Interviewer: The target is a bacterial helix-turn-helix conjugative transposon-like domain-containing protein: MTTKKFDSDFDERGLLPYPVIVAATKGDPDAMKIVLQNYDAQIAALSVRKYRDERGNTYFGIDEDIRDRLRSRLIRAVLDFQF

The starting binder is a nanobody, numbered sequentially along its chain: QVQLQESGGGLVQAGGSLRLSCAASGSLSSLSPVGWYRQAPGKQRELLASILGEAMTKYADSVKDRFTISRDNAKNTVYLQINSLKPEDTAVYYCNSKNILDEDPDPKYWGQGTQVTVSS

Computed backbone of the complex, before any changes:
């Protein structure tokens, strides 16, 4: 039975598969994409800012600059995730 | 500013178990890595386990079969379950974090830790 390059199923504790973790910490771009996709919603939530329109109404949107900085910091955290 | 408080240590017989807690008192992102460390007298502090978010964990080879790190973001707390304890595990246990929301994420302060003492 063949599998894709990385099995994306979490284990019974809700963890990313160990091969994905190891490959991402070594800089594998496919593994890193899996890790980043797993955290996309959390990154987006941390990037939400309150804005006001020209009438003074508030609305919420994603600050793309903050999102990009958080993605970059997460990538660095994964690359430094070693023993 | 984020402060981490360790707890859950104590005196336990060899073969016993403890659950250590690392509670954050300030704003700590659920994406910030948290590590558990220990330091025995006269030795360097060593990294035992790390968790990034809830889904990414790694362990030092010396403890990977006996220790489990977990994270409860709703309680803003990271746990280290330490099982099958040996006298060699006697040390002060610390947690620390690189807060990814900070411009300088390196850990700045260590807490007092929680003492684990394993008797034979």
């Amino acid at each position: 039975m063949t599998t894709k390059k990385f099995d994306s199923d979490f284990d019974e504790r809700g963890l990313l598969p160990y091969p994905v973790i190891v490959a991402a910490t070594k800089g594998d771009p496919d593994a890193m994409k899996i890790v980043l996709q797993n955290y996309d919603a959390q990154i987006a939530a941390l990037s939400v800012r309150k804005y006001r329109d020209e009438r003074g109404n508030t609305y919420f949107g994603i600050d793309e600059d903050i999102r990009d900085r958080l993605r970059s910091r997460l990538i660095r955290a994964v690359l430094d995730f070693q023993f | 500013q984020v402060q981490l408080q360790e707890s859950g240590g104590g005196l336990v017989q060899a073969g016993g178990s403890l659950r250590l807690s690392c509670a954050a008192s300030g704003s700590l992102s659920s994406l910030s890595p948290v590590g558990w460390y220990r330091q025995a007298p006269g030795k360097q502090r060593e990294l035992l386990a790390s968790i990034l978010g809830e889904a990414m964990t790694k362990y030092a080879d010396s403890v990977k079969d006996r220790f489990t790190i977990s994270r409860d973001n709703a309680k803003n707390t990271v746990y280290l379950q330490i099982n099958s304890l040996k006298p060699e595990d006697t040390a002060v246990y610390y947690c620390n974090s690189k807060n990814i929301l900070d411009e300088d994420p390196d850990p700045k302060y260590w807490g007092q830790g929680t003492q684990v003492t394993v008797s034979s």

How does it sit?

Designer: Every structure and binding effect here is computed, and none is an experimental finding. In CDR2, Ser50, Leu52, Met56 and Lys58 cover a hydrophobic target surface including Ile21, Val35, Val78 and Phe81, while Ala55 pairs backbones with target Leu16. CDR1's Leu31 rests against target Tyr39, Gln42 and Leu46. The backbone of CDR3's Ile100 and Leu101 hydrogen-bonds to target Arg73.

Interviewer: What happens with L31Y, I100Q and E103T?

Designer: Predicted binding is weaker than for the parent sequence, the best design so far. The variant has no reliable placement, so I can't trace the Leu31 packing or the CDR3 contacts with target Arg73, or blame any one swap.

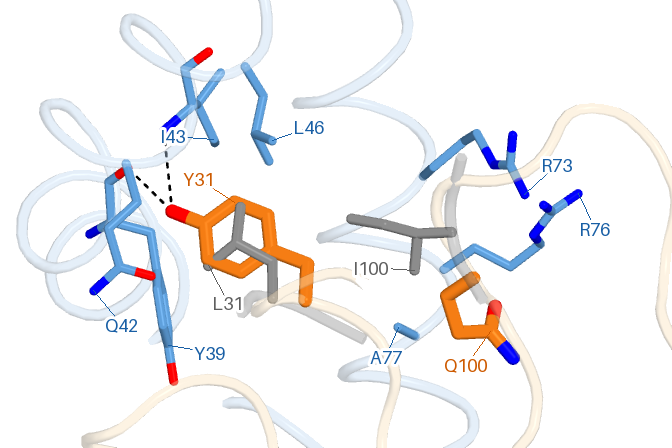
L31Y and I100Q near target Tyr39, Gln42 and Arg73, with old side chains gray, new ones orange and target residues blue. Dashes in these pictures mark polar contacts in a single prediction; only those that persist from model to model count as bonds in the text.

Interviewer: And K58T, in CDR2?

Designer: It scores level with the parent sequence, which stays. The shorter threonine keeps target Phe81 and Phe83, loses Ile21 and hydrogen-bonds to the Gln82 backbone. Lysine's charge seems dispensable.

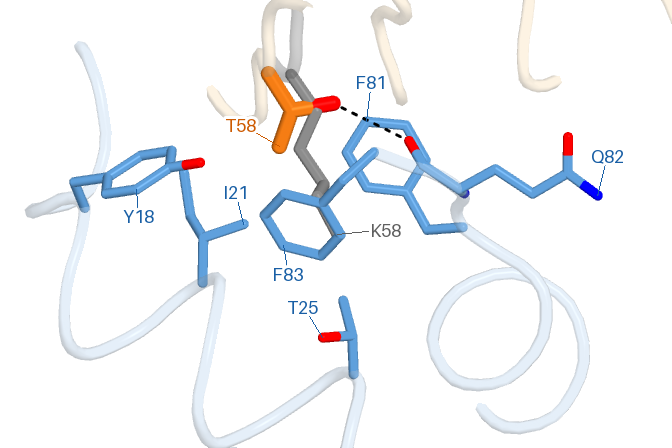
K58T with target Ile21, Phe81, Gln82 and Phe83.

Interviewer: What does E54F do?

Designer: Predicted affinity is about unchanged, so it isn't kept. This CDR2 glutamate only grazes target Gly14, Leu15 and Tyr39. Phenylalanine leans on Gln42, a polar partner that may offer a ring little reward.

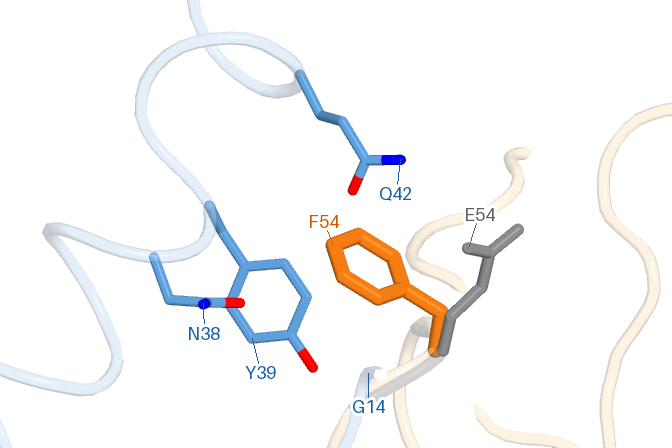
E54F with target Gly14, Tyr39 and Gln42.

Interviewer: How about L31P, A55V and K58R together?

Designer: The step scores about the same, and the parent sequence stands. Val55 adds packing on target Leu16 and Tyr39, and Arg58 adds hydrogen bonds to Thr25 and the Phe81 backbone. Pro31, however, gives up leucine's packing, so gains and losses may cancel.

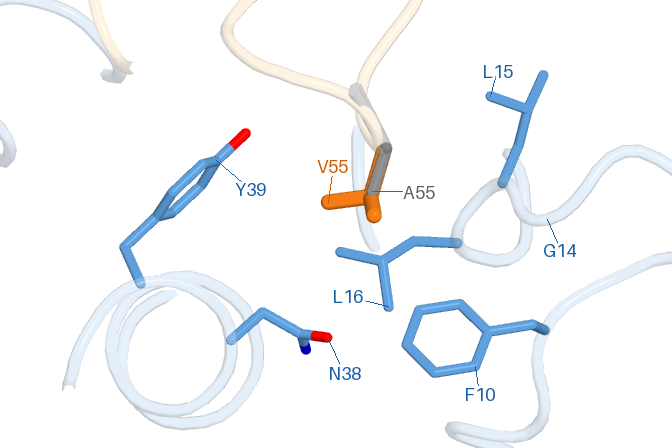
A55V with target Phe10, Leu16 and Tyr39.

Interviewer: D102K reverses a charge in CDR3. Does that matter?

Designer: Predicted binding hardly moves, and the swap is dropped. Aspartate and lysine both just brush target Arg73, probably too loosely for charge to count.

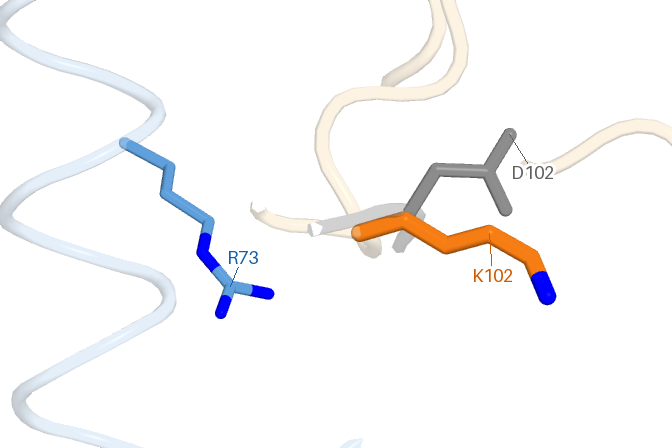
D102K beside target Arg73.

Interviewer: What about T57P, in CDR2?

Designer: Predicted affinity increases, and this becomes the parent sequence. Threonine skims target Leu15 and Ile21, whereas proline packs against both. Binder Tyr59 also gains packing and a backbone hydrogen bond with target Tyr18. Proline's nonpolar ring plausibly suits this patch and may steady the backbone.

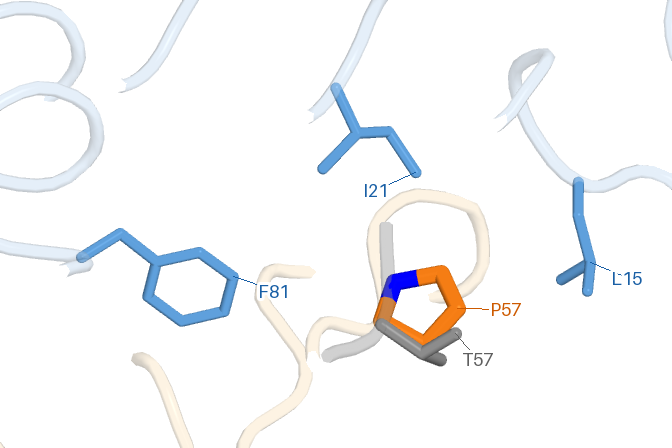
T57P with target Leu15, Ile21 and Phe81.

Interviewer: Staying in CDR2, what of S50Y, G53Y and Y59W?

Designer: That scores far below the parent sequence, with no dependable pose. Ser50 lies against target Phe81, Gly53 near Tyr39, and Tyr59 on Tyr18. Enlarging all three may crowd the interface, though their effects can't be separated.

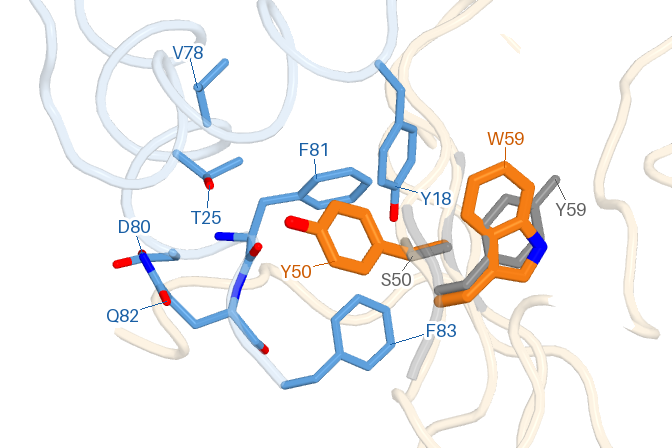
Y59W and S50Y laid onto the earlier design's pose, near target Tyr18, Phe81 and Phe83.

Interviewer: And L31F alone?

Designer: Predicted binding is much weaker. Leucine fits against target Tyr39, Gln42 and Leu46, but the variant can't be placed with confidence. The earlier step containing tyrosine here also lost ground, while the one containing proline held level, suggesting little room for an aromatic ring.

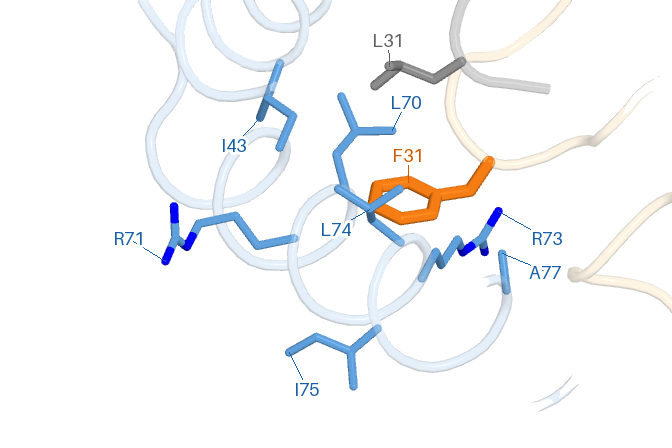
L31F laid onto the earlier design's pose, near target Ile43, Leu70 and Leu74.

Interviewer: How does M56F fare?

Designer: Predicted affinity decreases. Methionine nestles among target Leu16, Ile21, Val35, Val78 and Phe81. The phenylalanine variant's position is uncertain, but a rigid ring may fit this pocket less well than a flexible chain.

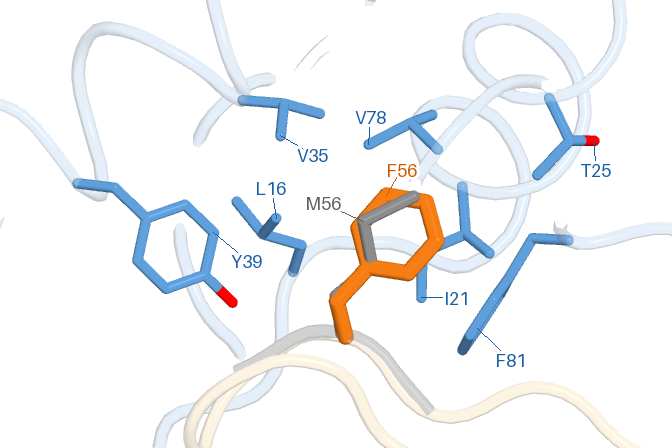
M56F with target Leu16, Ile21, Val35, Val78 and Phe81.

Interviewer: What about P33L in CDR1, with G53Y and M56H?

Designer: The step scores far below the parent sequence and yields no trustworthy pose. Pro33 lightly touches target Ala77 and Phe81, and Gly53 skirts Tyr39. Histidine is a polar replacement for the pocket-filling Met56, but any of the three could be responsible.

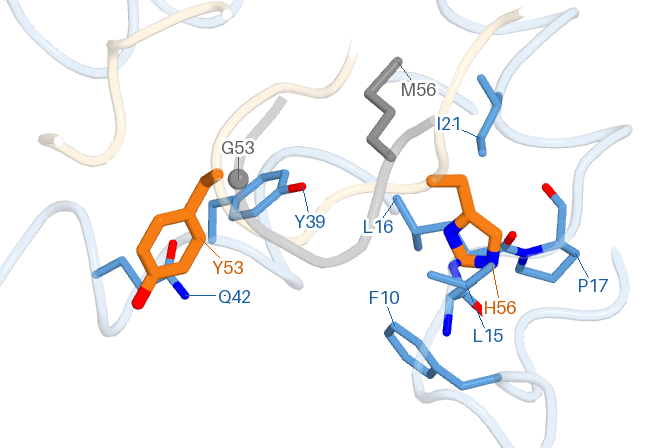
M56H and G53Y laid onto the earlier design's pose, near target Leu16, Ile21 and Tyr39.

Interviewer: And G53I by itself?

Designer: Predicted affinity decreases sharply, and no pose is convincing. Glycine's slight contact with target Tyr39 doesn't explain that. Both steps with tyrosine here also fell steeply, so I infer the loop needs glycine's small size or backbone freedom.

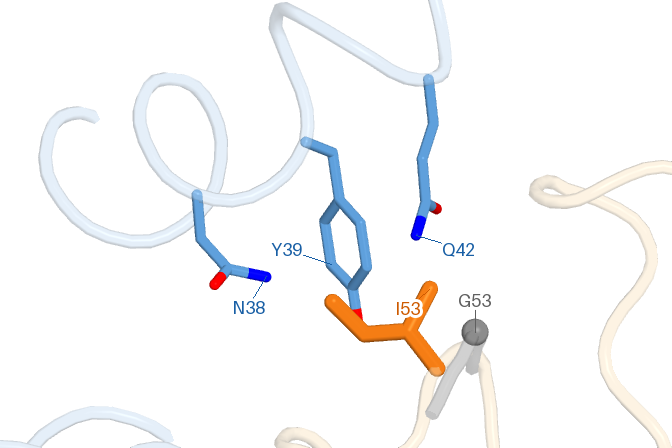
G53I laid onto the earlier design's pose, near target Asn38, Tyr39 and Gln42.

Interviewer: Next door, what does L52F do?

Designer: Predicted binding is weaker. Leucine sits among target Tyr39, Leu74, Ala77, Val78 and Phe81, its backbone hydrogen-bonded to Tyr39. Phenylalanine leaves the docking uncertain, perhaps because it overfills that space.

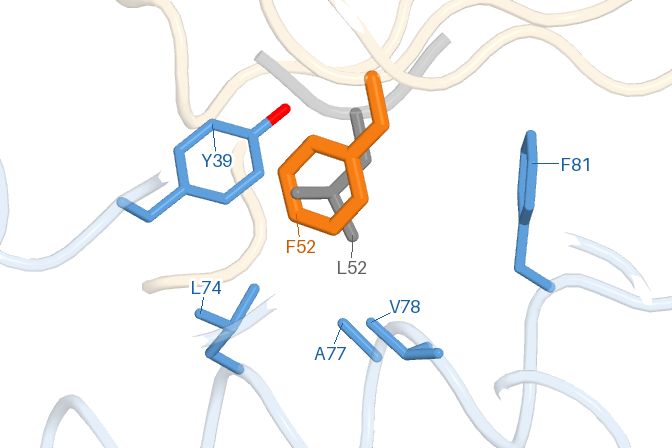
L52F with target Tyr39, Leu74, Val78 and Phe81.

Interviewer: What comes of E54D, K58A and P107E?

Designer: That scores far above the parent sequence and replaces it, carrying all three swaps forward. Ala58 keeps target Phe81 and Phe83 but loses Ile21. Asp54 remains peripheral, and CDR3 position 107 has no lasting contact either way. Binder Leu47 and Ser50 now engage target Gln82, while Pro57 loses its packing on Ile21 and Tyr59 its bond to Tyr18. The binder may settle differently, but no single swap can take the credit.

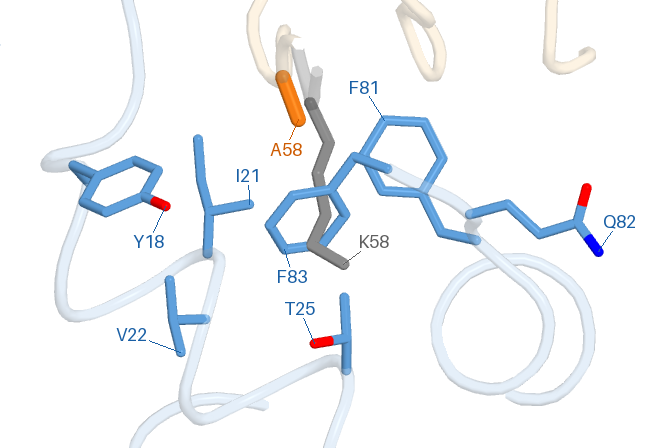
K58A with target Ile21, Phe81, Gln82 and Phe83.

Interviewer: And A58N from there?

Designer: Predicted affinity decreases. Both residues lie against target Phe81 and Phe83, so the contacts don't explain it. Other polar residues were tolerated here earlier, so the preference for alanine may depend on this background.

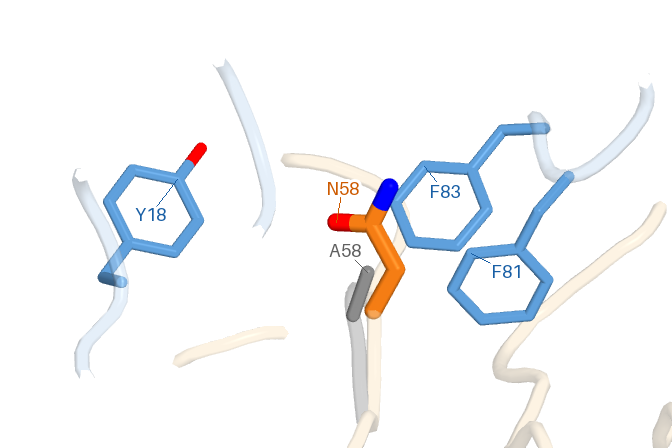
A58N with target Tyr18, Phe81 and Phe83.

Interviewer: What about I51L, M56A and Y59V, all in CDR2?

Designer: Predicted binding is far weaker, without a credible pose. Ile51 and Tyr59 only graze target Phe81 and Phe83 respectively, whereas Met56 fills the hydrophobic pocket. Emptying it is a plausible cause, though this step doesn't isolate that.

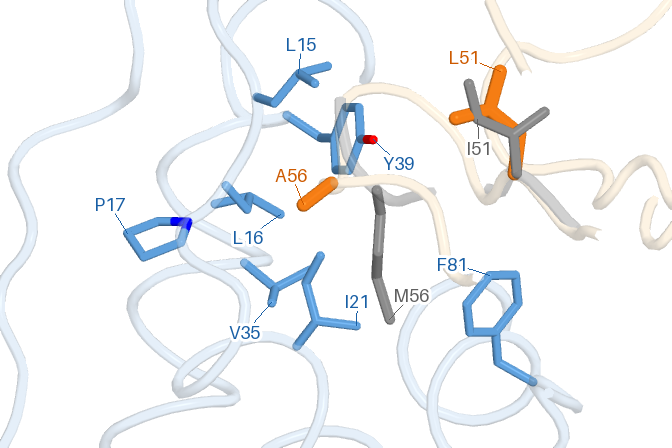
M56A and I51L laid onto the earlier design's pose, near target Leu16, Ile21, Val35 and Phe81.

Interviewer: In CDR3, how does I100F do?

Designer: It scores above the parent sequence and is carried forward. Isoleucine offers a backbone hydrogen bond to target Arg73. Phenylalanine keeps that and packs against Ile43, Leu70, Arg73 and Leu74. Although binder Leu52 loses Leu74, the ring appears to cover hydrophobic surface that was underused.

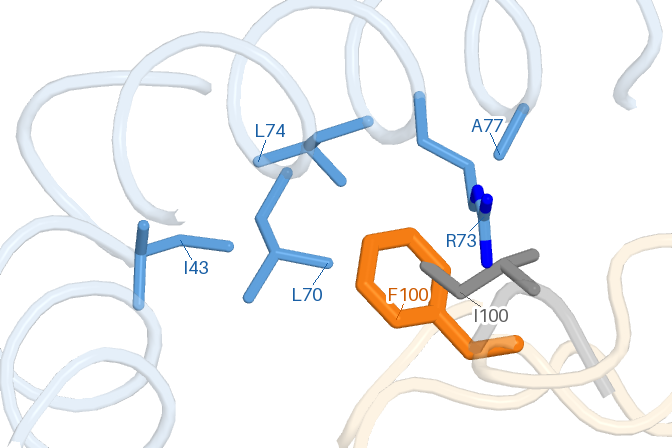
I100F with target Ile43, Leu70, Arg73 and Leu74.

Interviewer: And M56W?

Designer: Predicted affinity decreases steeply. Tryptophan retains most of methionine's partners, trading target Leu16 for Thr25. Elsewhere, binder Ser30 loses its hydrogen bond to target Gln42, and Ser50 its bond to Gln82. The bulky ring may shift the binder out of position.

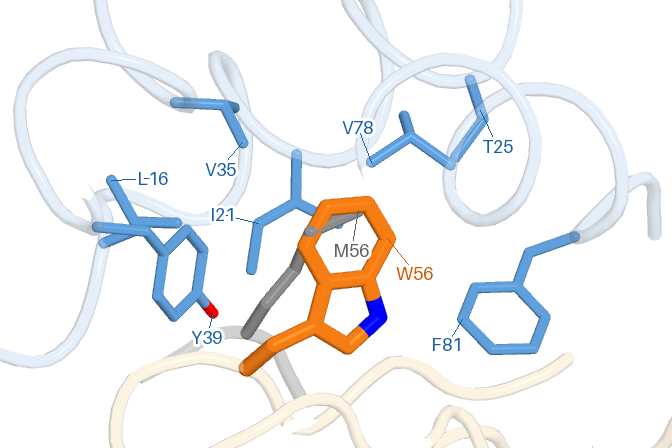
M56W with target Leu16, Ile21, Thr25, Val35 and Phe81.

Interviewer: Which design is best overall?

Designer: The one combining E54D, T57P, K58A, I100F and P107E. It scores far above the start, with a confidently predicted interface: QVQLQESGGGLVQAGGSLRLSCAASGSLSSLSPVGWYRQAPGKQRELLASILGDAMPAYADSVKDRFTISRDNAKNTVYLQINSLKPEDTAVYYCNSKNFLDEDPDEKYWGQGTQVTVSS

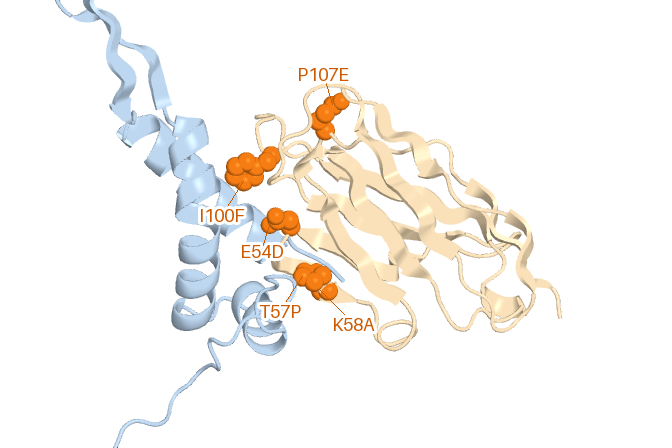
The whole final complex, target pale blue and binder pale orange, with side chains that differ from the start as orange spheres.

Interviewer: So what does this target want from a binder?

Designer: The predictions favor closely fitted hydrophobic side chains. In CDR2, that means flexible Met56 in the pocket around target Ile21 and Val35, Leu52 against Val78 and Phe81, and Pro57 on Leu15, with glycine kept at 53. Alanine suits position 58 in the final design, against target Phe81 and Phe83. Binder Leu31 covers target Tyr39 and Ile43, and an aromatic ring is favored at 100, against Leu70 and Leu74.

Polar contacts complete the fit: binder Ala55 pairs backbones with target Leu16, Ser30 and Ser50 bond to target Gln42 and Gln82, and CDR3 holds target Arg73 through its backbone and a Glu103 salt bridge. The predictions argue against aromatic rings at 31, 52 and 56, bulk at 53, and asparagine replacing Ala58.